# Side-chain edits in a nanobody designed against ClpS

The target was the ATP-dependent Clp protease adapter protein ClpS from Pseudomonadota.

Target sequence: MPDEPPVPPVKPPTQPARDGGAGGAVVAERKAQRVKPPSLYQVVLLNDDYTPMEFVVMVLQHYFQRDLETATHIMLKIHHEGRGVCGVYPKDVAATKVELVLAAARRDGHPLQCIMEAA

Starting nanobody, numbered sequentially along the chain: EVQLVESGGGVVQPGGSLRLSCAASGFTISKSFMSWVRQAPGKGPEWVSRIEASSGSTYYADSVKGRFTISRDNSKNTLYLQMNSLRPEDTALYYCARWTLGGFTPPSSSQGTLVTVSS

All structures were predicted, and all binding outcomes were inferred from them rather than measured.

## Arginine in place of Ser32

Binding was evaluated for arginine in place of the binder's Ser32, which greatly hurt predicted binding. This CDR1 serine had hydrogen-bonded to target Glu54, whereas the arginine design could not be placed reliably on ClpS. Although arginine complements glutamate in charge, its bulk probably did not fit. The starting nanobody remained the baseline, the best design so far.

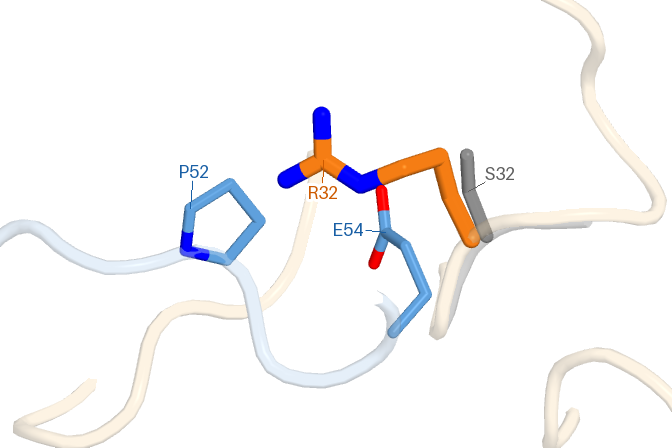
Arginine (orange) in place of binder Ser32 (gray), overlaid on the earlier pose, with target Pro52 and Glu54 (blue). Each close-up shows one of several predicted models, with close polar atoms joined by dashes; the discussion ignores those that don't recur across predictions.

## Glutamine in place of Arg98

Applied to the baseline, glutamine in place of Arg98 strongly disfavored predicted binding and was not kept. At the base of CDR3, the arginine had rested against target Pro52 and formed a salt bridge with target Glu54. No dependable pose emerged with neutral glutamine, suggesting that the charge pair helped anchor the binder.

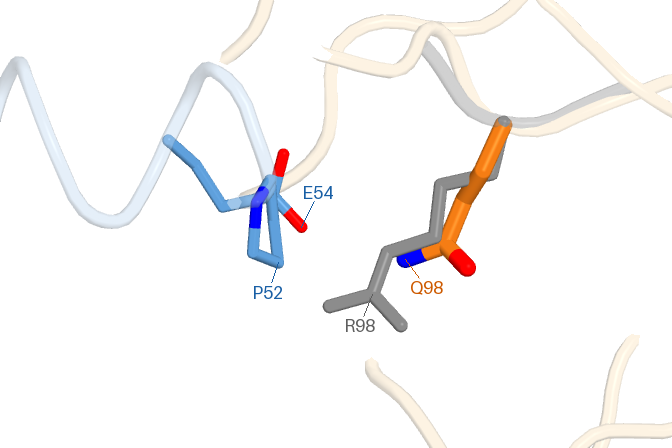
Glutamine in place of binder Arg98, overlaid on the earlier pose, with target Pro52 and Glu54.

## Isoleucine in place of Lys31

For isoleucine in place of the binder's Lys31, the computed verdict was better. Both side chains only grazed target Glu54, so local contacts did not explain the gain, although binder Thr100 acquired packing against target Thr51. Ile31 entered the baseline.

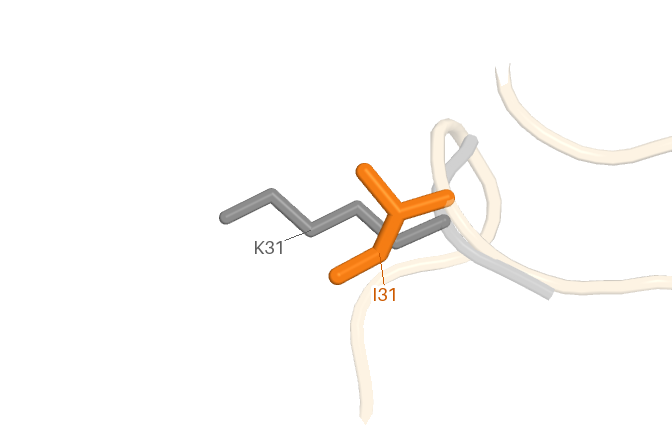
Isoleucine in place of binder Lys31, with the old binder overlaid on the new pose and no target residue near enough to draw.

## Aspartate in place of Pro106

Aspartate in place of Pro106 made the nanobody bind about equally well in the prediction. The pose moved, but neither residue held a lasting target contact from this position late in CDR3, which may explain why the charge was tolerated. The baseline kept proline.

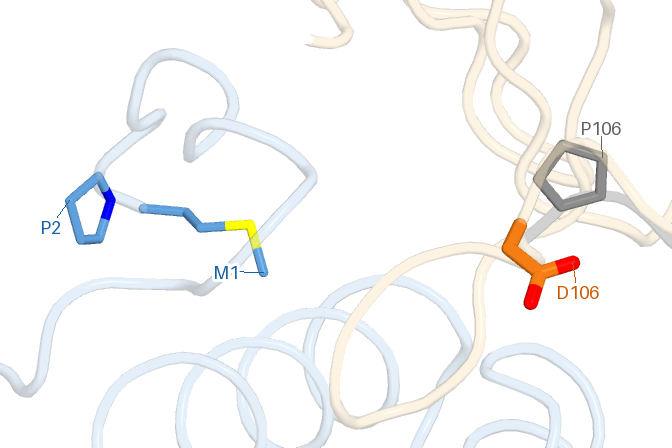
Aspartate in place of binder Pro106, with target Met1 and Pro2.

## Asparagine in place of Ser32

Compared with the baseline, the binder carrying asparagine in place of Ser32 showed a large loss of predicted affinity. The serine's hydrogen bond to target Glu54 gave way to an uncertain pose. Asparagine can also donate hydrogen bonds, so its failure alongside arginine suggested a size limit. The edit was dropped.

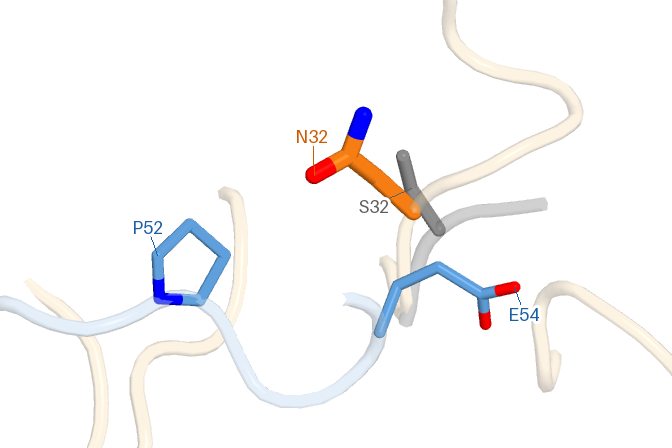
Asparagine in place of binder Ser32, with target Pro52 and Glu54.

## Aspartate in place of Ser54

Binding was evaluated for aspartate in place of the binder's Ser54, which hurt predicted binding. The CDR2 serine had brushed target Leu68, while aspartate made no persistent contact, perhaps because a carboxylate is a poor neighbor for leucine. The pose changed, and binder Trp47 gained packing on target Glu4, but the edit was not retained.

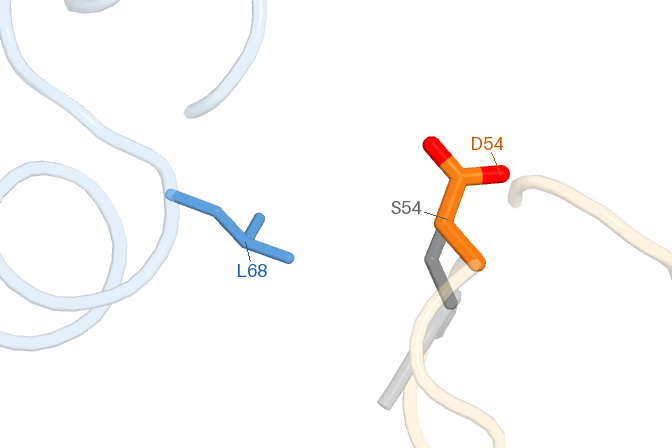
Aspartate in place of binder Ser54, with target Leu68.

## Glycine in place of Ala53

Applied to the baseline, glycine in place of Ala53 strongly favored predicted binding. Neither residue consistently touched ClpS, but the binder settled differently, and its Ile31 now packed against target Glu54. Removing the methyl group may have relieved crowding or allowed CDR2 a more suitable backbone conformation. Gly53 was carried forward.

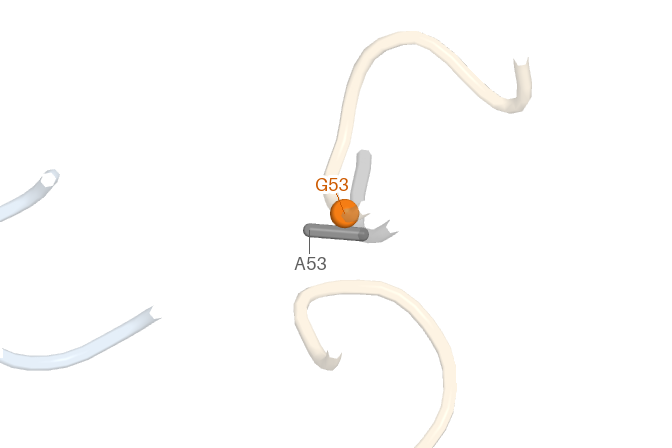
Glycine in place of binder Ala53, with no target residue near enough to draw.

## Asparagine in place of Ser55

For asparagine in place of the binder's Ser55, the computed verdict was no appreciable difference. Serine had skimmed target Leu68, and asparagine reached target Thr72 as well. Both contacts were glancing and probably contributed little, and the baseline kept serine.

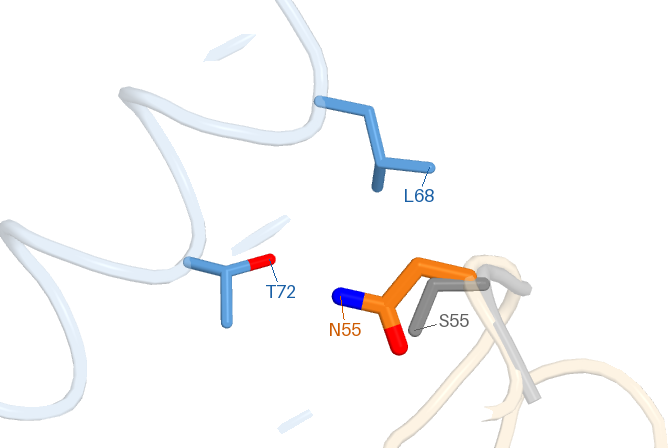
Asparagine in place of binder Ser55, with target Leu68 and Thr72.

## Leucine in place of Arg50 and tyrosine in place of Arg98

Leucine in place of Arg50 and tyrosine in place of Arg98 together made the nanobody bind worse in the prediction. Leu50 packed against target Pro6, where Arg50 had lacked a stable target partner. Tyr98, however, lost the salt bridge to target Glu54 and only grazed target Pro52. That loss was a plausible cause, though this design could not separate the edits. Neither was kept.

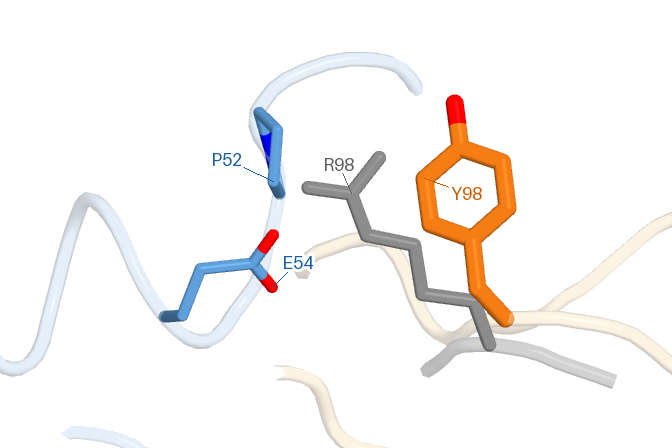
Tyrosine in place of binder Arg98, with target Pro52 and Glu54.

## Alanine in place of Ser32 and isoleucine in place of Pro106

Compared with the baseline, the binder carrying alanine in place of Ser32 and isoleucine in place of Pro106 showed a gain in predicted affinity. Ala32 touched target Glu54 only lightly, and Ile106, like proline, had no regular target contact. In the altered pose, binder Thr100 gained packing on target Pro52. Neither edit could be credited alone, but the serine's hydrogen bond appeared dispensable, consistent with small size mattering more at position 32. Both edits joined the baseline.

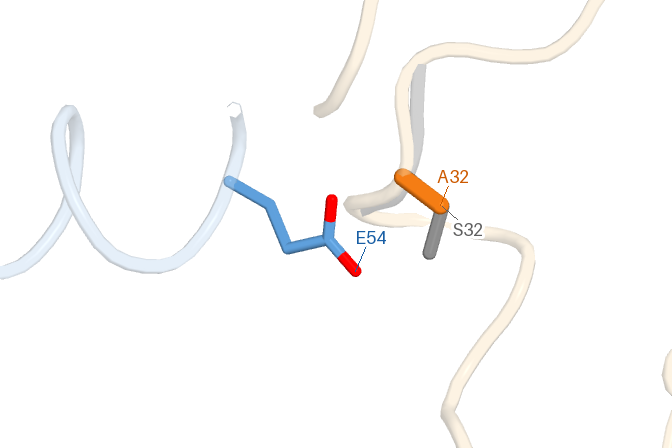
Alanine in place of binder Ser32, with target Glu54.

## Threonine in place of Trp99

Binding was evaluated for threonine in place of the binder's Trp99, which hurt predicted binding. Threonine preserved this CDR3 residue's backbone hydrogen bond and packing with target Met53 but no longer lay against target His79, suggesting that the indole's reach mattered. At target Glu54, binder Phe33 gained a backbone hydrogen bond while binder Ile31 lost its packing. Tryptophan stayed.

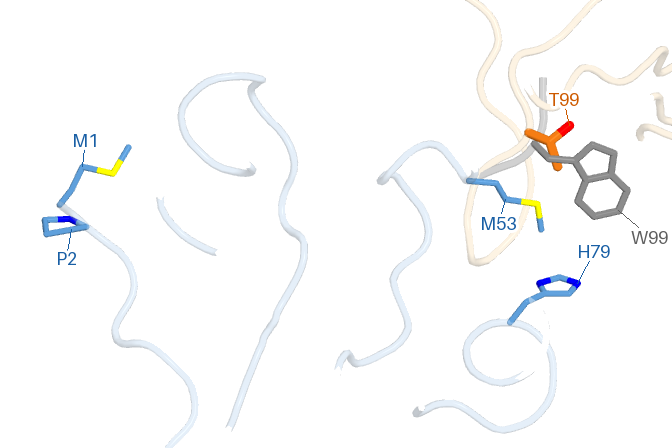
Threonine in place of binder Trp99, with target Met1, Pro2, Met53 and His79.

## Tyrosine in place of Phe33 and lysine in place of Leu101

Applied to the baseline, tyrosine in place of Phe33 with lysine in place of Leu101 strongly disfavored predicted binding. Phe33 had covered target Met53, Glu54, Val57, Thr72 and Met75, while Leu101 had nestled against target Asn47, Asp48, Val56, Met75 and Ile78. The design yielded no trustworthy pose and was set aside. Burying a hydroxyl or a charge against these partly hydrophobic surfaces could be costly, but either edit might have been responsible.

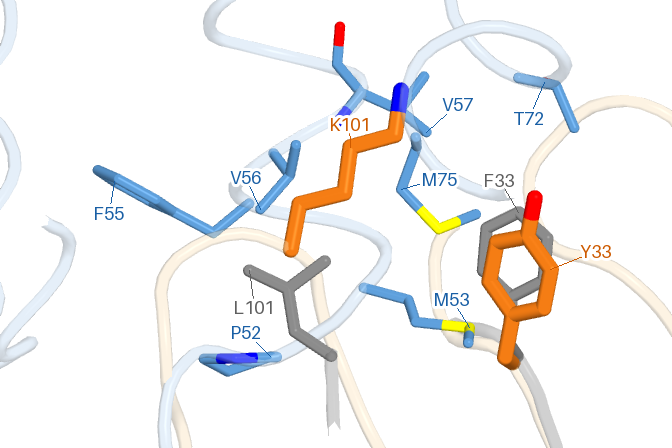
Tyrosine in place of binder Phe33 and lysine in place of Leu101, overlaid on the earlier pose, with target residues including Met53, Val56 and Met75.

## Valine in place of Thr100 and histidine in place of Leu101

For valine in place of the binder's Thr100 with histidine in place of Leu101, the computed verdict was far worse. Valine kept the packing along target Asp49 to Pro52 but lacked the hydroxyl that had bonded to the Asp49 backbone. Histidine retained leucine's contacts, though its polar ring may have suited them less well. Binder Trp99 also lost packing on target His79, and binder Gly102 its backbone hydrogen bond to target Asn47. The cost could not be apportioned, and both edits were dropped.

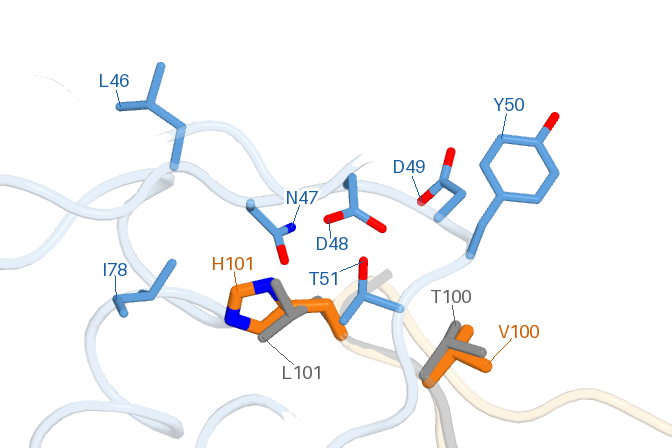
Valine in place of binder Thr100 and histidine in place of Leu101, with target Leu46 through Thr51 and Ile78.

## Leucine in place of Phe33

Leucine in place of Phe33 made the nanobody bind far worse in the prediction. The ring had spanned the target's helical surface from Met53 and Val57 to Thr72 and Met75, whereas leucine packed only on Met53. The pose moved, and binder Ser54, Trp99 and Thr100 lost packing on target Leu68, His79 and Asp49, respectively. Hydrophobicity without a broad aromatic face seemed insufficient, and phenylalanine was retained.

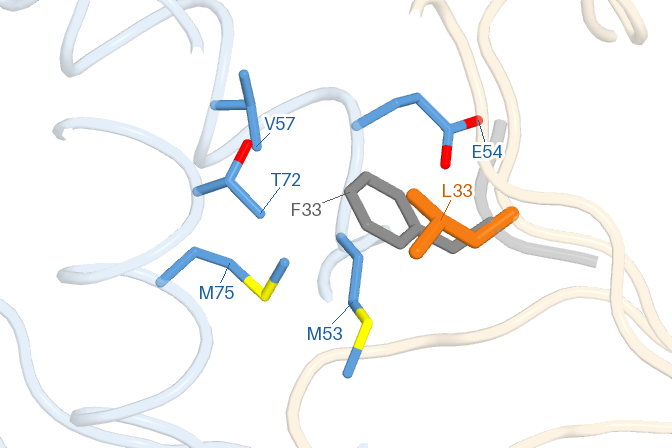
Leucine in place of binder Phe33, with target Met53, Glu54, Val57, Thr72 and Met75.

## Aspartate in place of Gly103

Compared with the baseline, the binder carrying aspartate in place of Gly103 showed essentially no change in predicted affinity. Glycine had brushed target His79, and aspartate added a faint contact with target Asp49. The pose adjusted, and binder Thr100 lost packing on target Pro52. Position 103 appeared peripheral enough to accept a charge, but the baseline was unchanged.

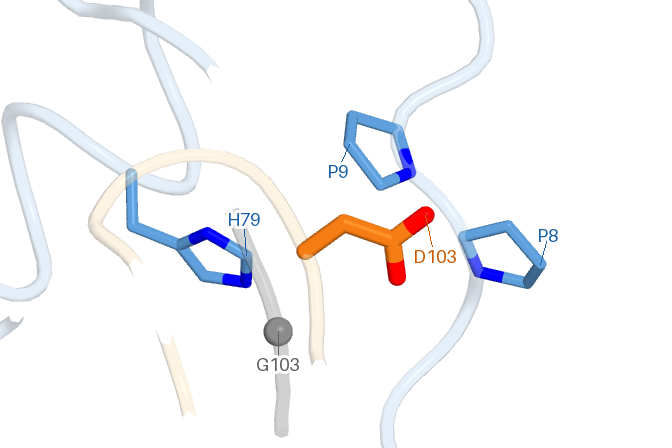
Aspartate in place of binder Gly103, with target Pro8, Pro9 and His79.

## Tryptophan in place of Phe33 and isoleucine in place of Phe104

Binding was evaluated for tryptophan in place of the binder's Phe33 with isoleucine in place of Phe104, which together neither helped nor hurt predicted binding. Tryptophan covered much the same surface, exchanging target Val57 for Leu76, while neither residue at 104 engaged ClpS steadily. Binder Ser54 and Thr100 lost packing on target Leu68 and Pro52, respectively. A larger aromatic ring seemed acceptable in this pairing, though neither edit was adopted.

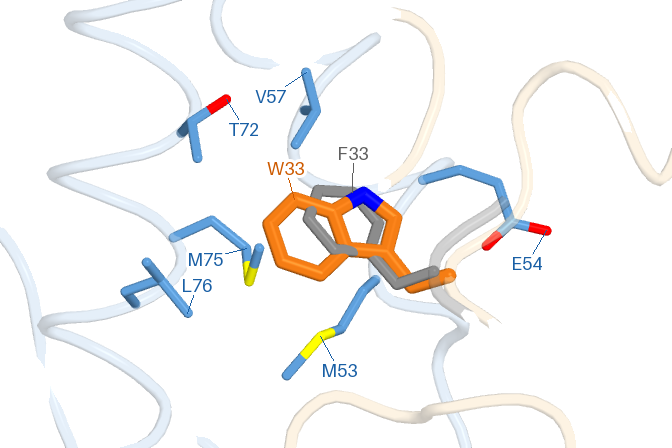
Tryptophan in place of binder Phe33, with target residues including Met53, Val57, Met75 and Leu76.

## Tyrosine in place of Arg98

Applied alone to the baseline, tyrosine in place of Arg98 disfavored predicted binding. Both the salt bridge to target Glu54 and the packing on target Pro52 disappeared, as did binder Gly102's backbone hydrogen bond to target Asn47. Together with the glutamine design, this suggested that neither a neutral amide nor a ring could replace the long, positive side chain. Arginine stayed.

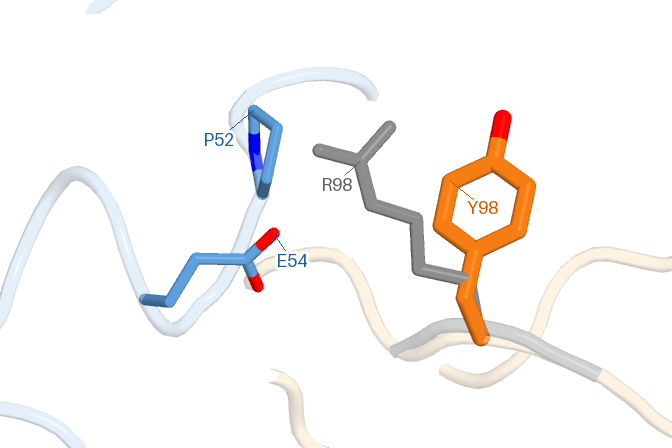
Tyrosine in place of binder Arg98, with target Pro52 and Glu54.

## Isoleucine in place of Leu101 and lysine in place of Gly102

For isoleucine in place of the binder's Leu101 with lysine in place of Gly102, the computed verdict was worse. Both positions kept their backbone hydrogen bonds, and lysine added packing on target Asn47 and Asp49. Isoleucine gained packing on target Thr51 but lost Asp48 and Met75, and binder Thr100 came away from target Pro52. Either the altered branching or the loss of glycine's flexibility could have mattered. Neither edit was kept.

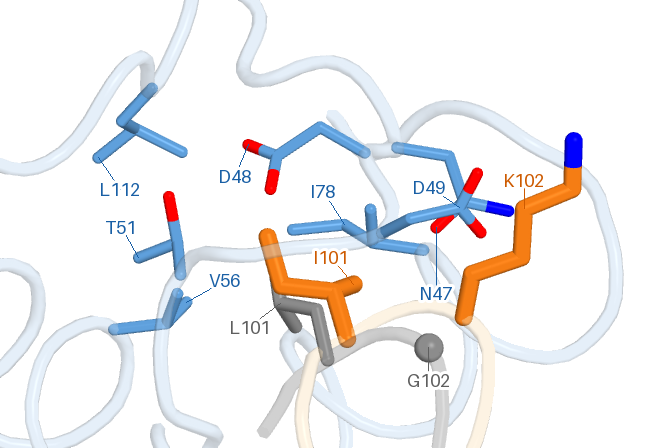
Isoleucine in place of binder Leu101 and lysine in place of Gly102, with target residues including Asn47, Asp48, Val56 and Ile78.

## Asparagine in place of Leu101

Asparagine in place of Leu101 made the nanobody bind far worse in the prediction. It kept the backbone hydrogen bonds to target Thr51 and His79 and added bonds to target Asp48 and the Leu46 backbone, but gave up target Met75 and Ile78. As the pose changed, binder Phe33, Ser54 and Thr100 lost packing on target Thr72, Leu68 and Asp49, respectively. The extra hydrogen bonds apparently could not repay the lost hydrophobic burial, and leucine remained.

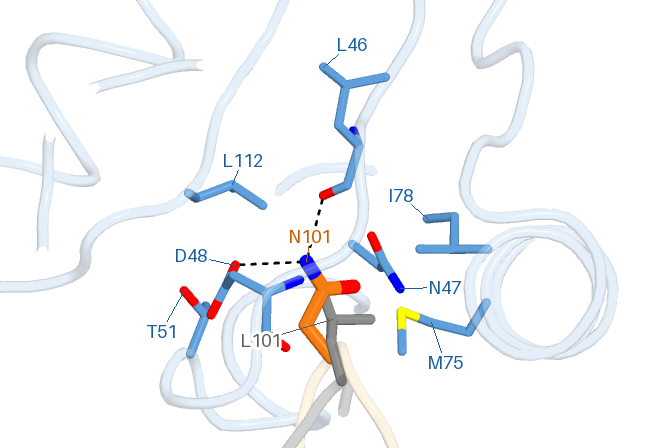
Asparagine in place of binder Leu101, with target residues including Leu46, Asp48, Met75 and Ile78.

## The best design and what the predictions favored

The best design carried isoleucine in place of Lys31, alanine in place of Ser32, glycine in place of Ala53 and isoleucine in place of Pro106. Its interface was confidently modelled, and its predicted binding was far better than that of the starting nanobody.

Final sequence: EVQLVESGGGVVQPGGSLRLSCAASGFTISIAFMSWVRQAPGKGPEWVSRIEGSSGSTYYADSVKGRFTISRDNSKNTLYLQMNSLRPEDTALYYCARWTLGGFTIPSSSQGTLVTVSS

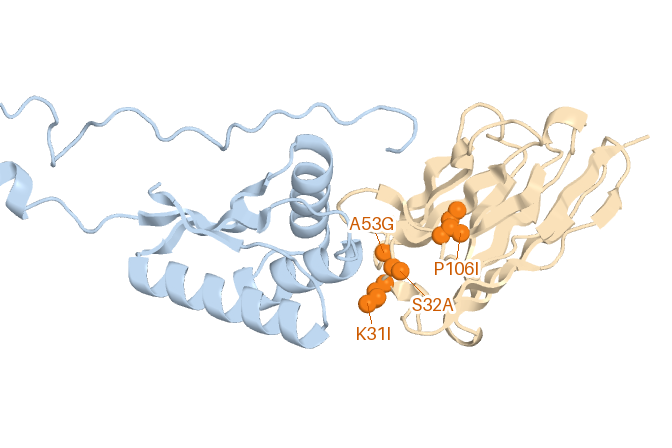
The whole final complex, with the target pale blue, the binder pale orange and the side chains that differ from the start as orange spheres.

The predictions favored an interface carried by binder Phe33 and the CDR3 stretch from Arg98 to Gly102. Position 33 suited a broad aromatic ring over target Met53, Thr72 and Met75. Arg98 supplied a positive partner for target Glu54, and Trp99 reached from target Met53 to His79. Leu101 fitted against target Val56, Met75 and Ile78, while backbone hydrogen bonds fastened the loop to target Asp48, Thr51 and Met53. Binder Thr100 and Gly102 were edited only alongside Leu101, so the case for keeping them rested mainly on their contacts.

Around this core, the predictions favored isoleucine at binder position 31, a small residue at 32 and glycine at 53, while positions 55, 103 and 106 tolerated the edits tried. They argued against larger side chains at 32, aspartate at 54, neutral residues at 98, smaller nonaromatic residues at 33 or 99, and a polar side chain at 101, even one that added hydrogen bonds.